# Interface mutations in a minibinder against the NTF2 domain of nuclear RNA export factor 1

The starting design was a helical minibinder of 91 residues that laid its first and third helices against the NTF2 domain of Caenorhabditis elegans nuclear RNA export factor 1. All structures and binding effects described here were predicted by computation, and none was measured.

Target sequence: LVEQFVTSYFDFYDGPDGQRTRRNLHNAYDADASTFSLTIEHLRGSSHARHHNDECFAQYAGVSHNVLKQERFARHRASRSARGAMDIAVALSKLPTSSHMRDTFIVDVFLQSNDLLGFTVQGLFCDGDLTQTPSPSFFSRSFLVSPRENDSVAVISDQLFI

Starting binder sequence: SFDFDEEIDYLEDKLIFLQDYLRQVREARMRRKLRGIIRKIRRQIRRLRRGKRRGEDSPRLQRDLERVIRQMNEVAQDLQAHNAREARRRQ

Predicted complex (target, then binder):
């Protein structure tokens, strides 16, 4: 189940139609209750062990929800996690197109119950096309999913750390 | 406090999302729902822009905005149901 979810999710996220297939991921989230957050380690000159080029993540800053940095502007909506499938899909669509290196994925299940499945995906990715980008970045993404009808799942929590 | 620019940006992002789905959806009922909510959002953006120019942050404007957002979410739920039906029909 987890392997099938991960394969399908990143097929849509990295899809050949750019951000268009990524918008269809709104179907993977609950319309009202789901949340998505993005944390960027290198936004303020953090350790380079996780990211080699802080300029690469400038486009991610507009979506970031790092509460510890308290990057305050008059935008209280932007300082909170995206909530609800439509808001999440819009947030994901603002992020650059990407290519995730599936061969580098490490998947760890941290919660498995009748009602919830929690797992983290870690690995490498590049913005854009892998064939042209020599310097991948690390990511860690935690999913909390709950069952839906017909053997599908809904993502309730999605936390991306880069 | 109420931030006109933030709310306008929020609604404009939703228009982009909804207009993209309107280009993809073929079912007449779902298309009517998408066109209807797009029209309501555009009208709400105009109200917000007028309110910004006049400096008028009224409780009615806030309530109308919240109502449009709820209606948007209802259409998003309908769109998810529509997409699930389409996926089953193709398989």
């Amino acid at each position: 189940l987890v392997e099938q979810f991960v394969t399908s999710y990143f097929d849509f996220y990295d899809g050949p139609d750019g951000q268009r297939t990524r918008r269809n991921l709104h179907n993977a989230y609950d319309a009202d209750a789901s949340t998505f957050s993005l944390t960027i380690e290198h936004l303020r000159g953090s350790s380079h062990a996780r990211h080699h080029n802080d300029e690469c993540f400038a486009q991610y800053a507009g979506v970031s929800h790092n509460v510890l940095k308290q990057e305050r502007f008059a935008r209280h909506r932007a300082s909170r996690s995206a909530r609800g499938a439509m808001d999440i899909a819009v947030a994901l669509s603002k992020l650059p197109t990407s290519s995730h290196m599936r061969d580098t994925f490490i998947v760890d299940v941290f919660l498995q119950s009748n009602d919830l499945l929690g797992f983290t995906v870690q690995g490498l990715f590049c913005d854009g096309d892998l064939t042209q980008t020599p310097s991948p970045s690390f990511f860690s993404r935690s999913f909390l999913v709950s069952p839906r009808e017909n053997d599908s799942v809904a993502v309730i929590s999605d936390q991306l750390f880069i | 406090s109420f931030d006109f620019d933030e709310e306008i940006d929020y609604l404009e992002d939703k228009l982009i999302f909804l207009q993209d789905y309107l280009r993809q959806v073929r079912e007449a009922r779902m298309r009517r729902k998408l066109r209807g909510i797009i029209r309501k959002i555009r009208r709400q953006i105009r109200r917000l822009r007028r309110g910004k120019r006049r400096g008028e942050d009224s409780p009615r404007l806030q309530r109308d905005l919240e109502r449009v957002i709820r209606q948007m979410n209802e259409v998003a739920q309908d769109l998810q149901a529509h997409n699930a039906r389409e996926a089953r029909r193709r398989q």

Binder F17 sat on a largely nonpolar patch formed by target H26, M86, A89 and V90, and binder K14, L18, M72 and A76 also gathered around M86. Polar side chains along helix 1 reached target R20, R23, N24, R77, D87 and K94. Helix 3 made hydrogen bonds along the target stretch from H26 to D32.

## 1. F17→T + L18→I + Q80→Y

Before this step, binder F17 covered the nonpolar patch, L18 touched target M86, and Q80 hydrogen-bonded to the backbone of target H26 and Y29. Computed binding fell sharply, and the starting design remained the current lead.

The variant could not be placed reliably on the target. Shrinking F17 probably cost nonpolar contact, and tyrosine cannot reproduce the bonding of a glutamine amide, but the effects of the three mutations were not separated.

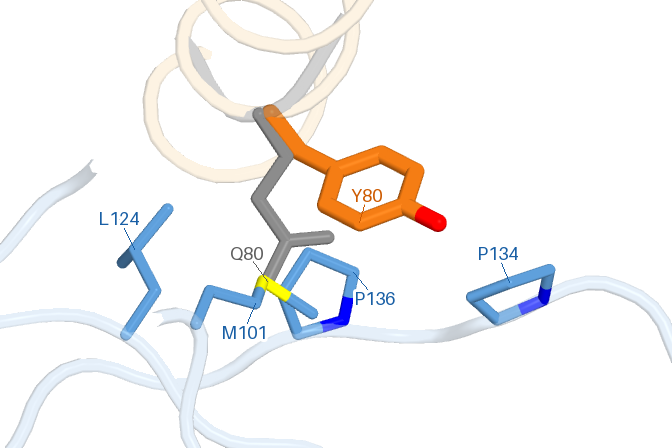
Q80→Y is shown near target M101, L124, P134 and P136, with the old binder overlaid on the new pose, the old side chain gray, the new one orange and target residues blue. Each close-up shows one of several predicted models, with close polar atoms joined by dashes; a bond that most other predictions lack is treated as absent in the text.

## 2. K14→H

Binder K14 lay across target M86 and V90 and formed a salt bridge with D87. With histidine there, the modelled interaction was about as strong, and the mutation was not kept.

H14 still touched M86 and V90 and made a hydrogen bond to D87. This suggested that packing and a polar bond were enough here, without a full positive charge.

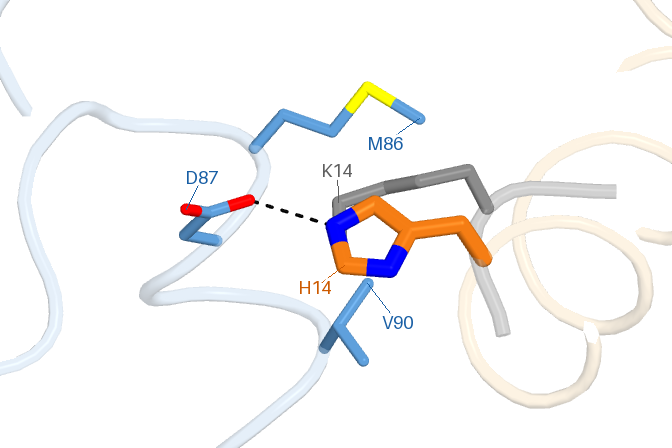
K14→H is shown with target M86, D87 and V90.

## 3. E7→N

In helix 1, binder E7 formed a salt bridge with target R77. Computed binding barely moved when it became asparagine, so E7 stayed.

N7 only grazed target R72 and F73, while binder S1, F2 and E6 picked up contacts with R72. This rearrangement may have offset the lost charge pair.

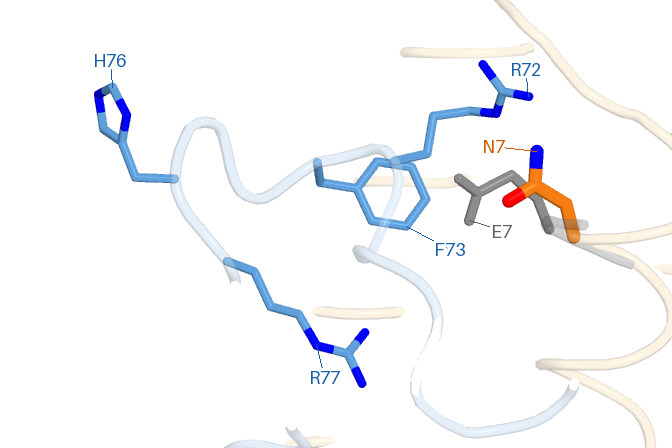
E7→N is shown with target R72, F73, H76 and R77.

## 4. N83→Q

Binder N83, in helix 3, rested against target N27 and hydrogen-bonded to it. The glutamine variant was predicted to bind about as tightly and was set aside.

The longer amide touched N27 without the hydrogen bond. Binder Y21 gained bonds to target H26 and the backbone of R23 and N24, possibly balancing the loss.

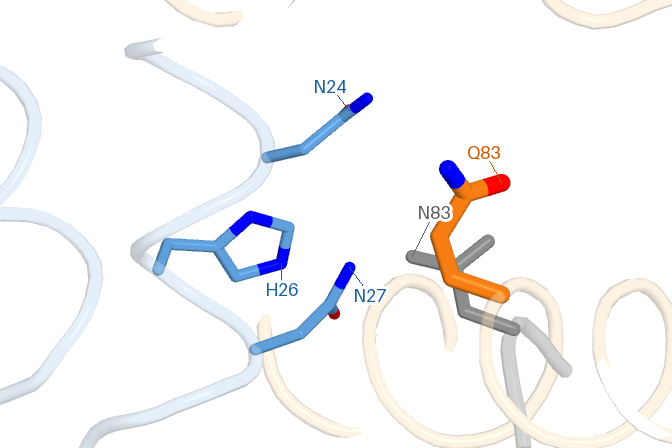
N83→Q is shown with target N24, H26 and N27.

## 5. Y21→H

Binder Y21, late in helix 1, made a hydrogen bond to target N24. With histidine the modelled interaction got stronger, and this variant became the current lead.

H21 kept that bond and also settled against target R23 and H26, while binder Q80 gained a hydrogen bond to target R148. The smaller polar ring probably fitted this site more closely.

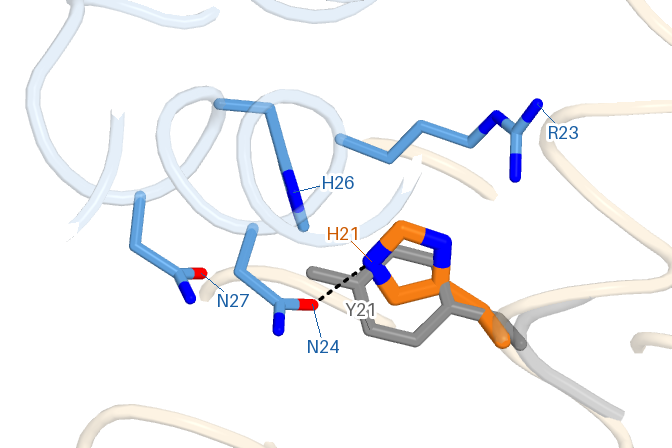
Y21→H is shown with target R23, N24, H26 and N27.

## 6. E6→D

In the current lead, binder E6 touched and hydrogen-bonded to target H76. Shortening it left computed binding about level, and E6 was retained.

D6 stayed against H76 and bonded to the backbone of target R77. Binder E66 gained a salt bridge with that arginine while binder D20 lost one with target R23, so the changes may have cancelled.

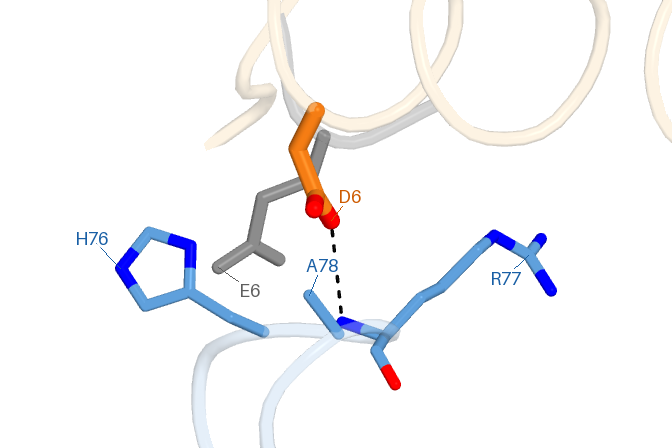
E6→D is shown with target H76, R77 and A78.

## 7. E6→S + Y10→E + I16→E

All three binder positions lay in helix 1. E6 contacted target H76, Y10 lay against target R77 and hydrogen-bonded to D87, and I16 only brushed target R23. The variant was predicted to bind far more weakly and was dropped.

No dependable bound arrangement emerged. Glutamate at position 10 would remove an aromatic surface and put negative charge beside target D87. That was a plausible cause, although no variant tested it alone.

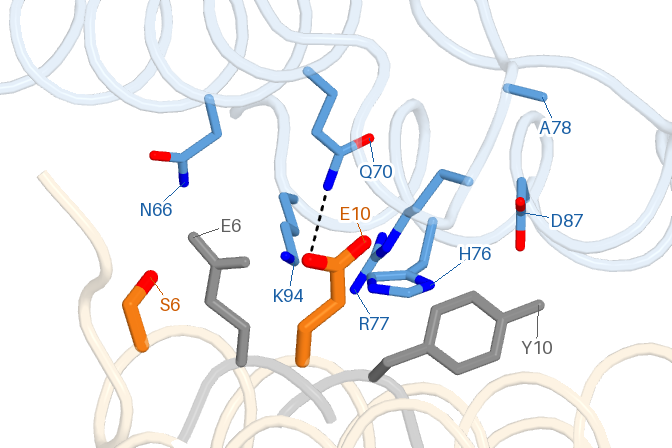
Y10→E and E6→S are shown with target N66, Q70, H76, R77, A78, D87 and K94.

## 8. H21→F

Binder H21 touched target R23 and H26 and hydrogen-bonded to N24. Computed binding went down with phenylalanine, so the current lead kept histidine.

F21 lay against R23 and N24 but could not form the hydrogen bond, and binder D20 lost its salt bridge with R23. Together with the tyrosine result, this suggested that the site suited a ring that was both compact and polar.

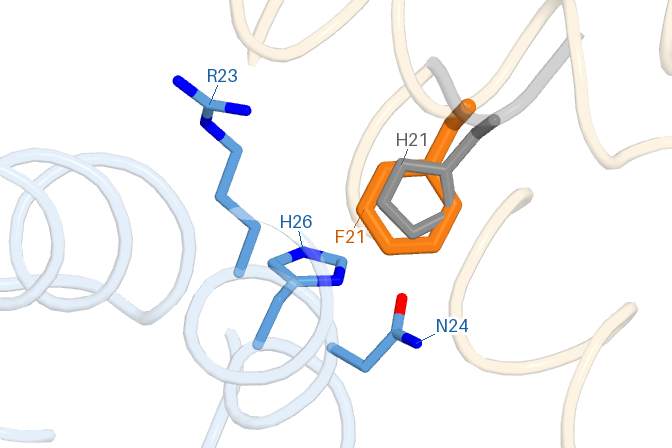
H21→F is shown with target R23, N24 and H26.

## 9. Q77→R

From helix 3, binder Q77 reached a target loop, touching A31 and hydrogen-bonding to D32. The arginine variant was predicted to bind more tightly and became the current lead.

Binder R77 preserved the A31 contact and formed a salt bridge with D32. No other contacts changed, making the new charge pair the likely reason.

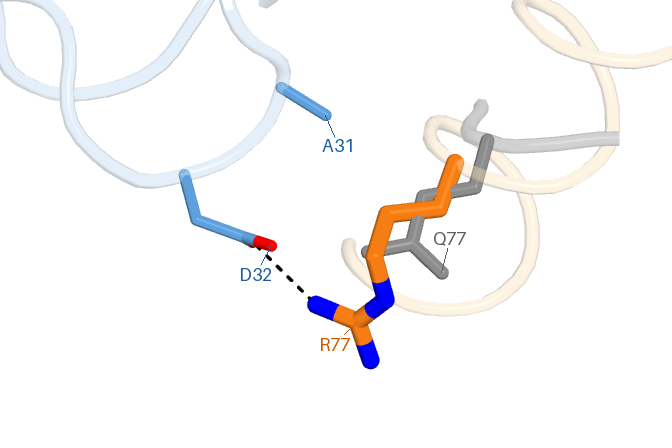
Q77→R is shown with target A31 and D32.

## 10. K14→H + L18→F + R47→A

Binder K14 contacted target M86, D87 and V90, L18 now only skimmed M86, and R47 in helix 2 had no lasting target contact. Computed binding went up, and all three mutations entered the current lead.

H14 hydrogen-bonded to D87 while staying on M86 and V90, F18 rested against M86, and A47 remained off the interface. K14→H alone had made little difference in step 2, but in an earlier design, so the gain could not be assigned to any one mutation.

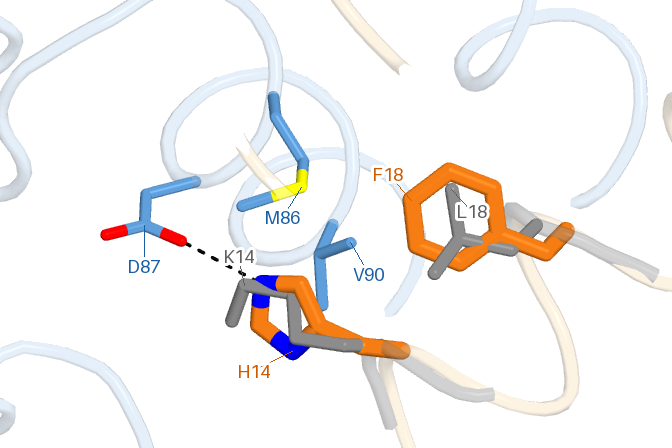
K14→H and L18→F are shown with target M86, D87 and V90.

## 11. D13→S

Binder D13 lay against target K94 and formed a salt bridge with it. The modelled interaction held roughly steady with serine, and D13 stayed.

S13 hydrogen-bonded to K94, and binder D9, one helical turn away, took over the salt bridge. That neighbouring acid probably compensated.

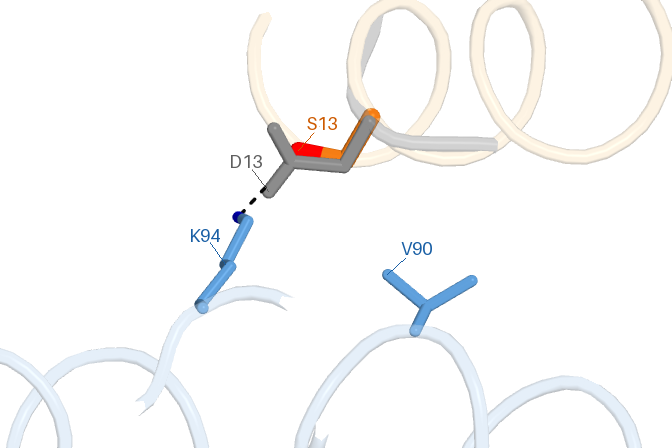
D13→S is shown with target V90 and K94.

## 12. E6→D

This mutation recurred in the updated lead, where binder E6 made only glancing contact with target Q70 and R72. Computed binding was again essentially unchanged, and the mutation was not adopted.

D6 touched target H76 and bonded to the backbone of target R77, while binder D3 and E7 engaged the same two residues. The contacts did not explain why these additions brought no benefit.

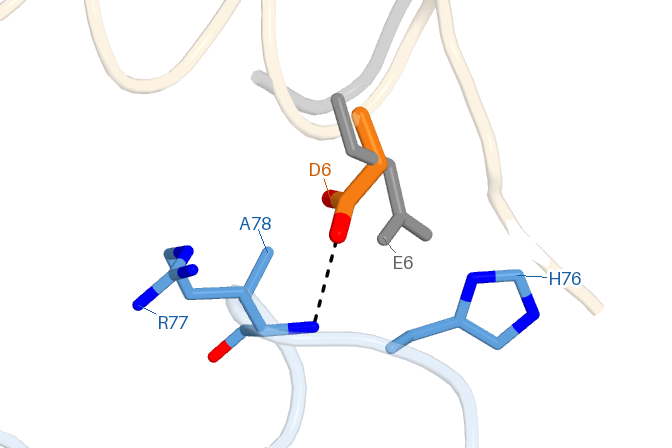
E6→D is shown beside target H76, R77 and A78.

## 13. F18→M

Binder F18 rested on target M86. The methionine variant was predicted to bind about equally well, and F18 was retained.

M18 scarcely reached M86, while binder D13 regained contact with target V90. Close aromatic packing at position 18 therefore seemed dispensable, which cautioned against crediting it for step 10.

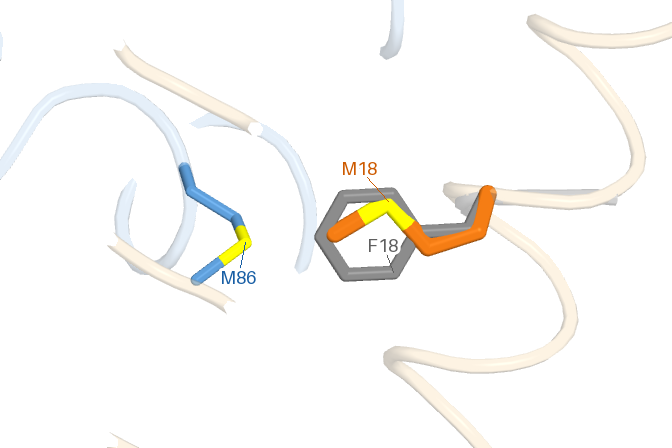
F18→M is shown with target M86.

## 14. A28→G

Binder A28, in helix 2, had no persistent contact with the target. Glycine made no appreciable difference to computed binding and was not carried forward.

G28 also stayed clear of the target, though binder H21 gained a hydrogen bond to target H26. Distance from the interface probably explained the tolerance.

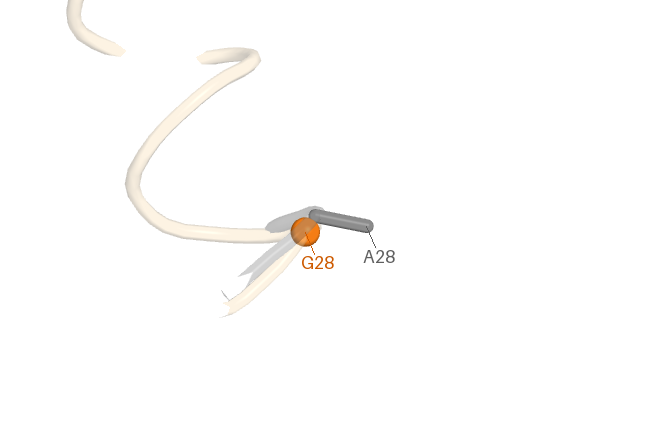
A28→G is shown with no target residue near enough to be drawn.

## The resulting design

The best design came from step 10 and carried K14→H + L18→F + Y21→H + R47→A + Q77→R. It was predicted to bind far more tightly than the start, with a confidently modelled interface.

Final binder sequence: SFDFDEEIDYLEDHLIFFQDHLRQVREARMRRKLRGIIRKIRRQIRALRRGKRRGEDSPRLQRDLERVIRQMNEVARDLQAHNAREARRRQ

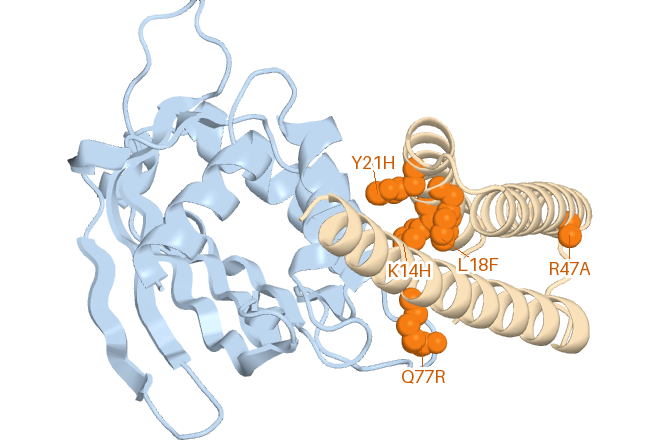
The whole final complex is shown with the target pale blue, the binder pale orange and side chains that differ from the start as orange spheres.

## What the target wants from a binder

The predictions favored a nonpolar centre, with binder F17 on target H26, M86, A89 and V90, and binder F18, M72 and A76 around M86. Position 18 also accepted methionine, and position 14 took either lysine or histidine, each combining packing with a polar link to target D87.

Around that centre, they favored matched polar partners. The clearest cases were histidine at binder position 21, beside target R23 and N24, and arginine at binder position 77, opposite target D32. The final model also paired binder Y10 with target D87, binder D20 with target R23, and binder Q80 with the target backbone at H26 and Y29. Binder positions 6, 7, 13 and 83 tolerated the polar replacements tried singly.

The predictions argued against phenylalanine at binder position 21. Less directly, because these mutations came in groups, they also argued against shrinking F17, replacing Q80 with a bulky ring, or placing an acid at position 10 next to target D87.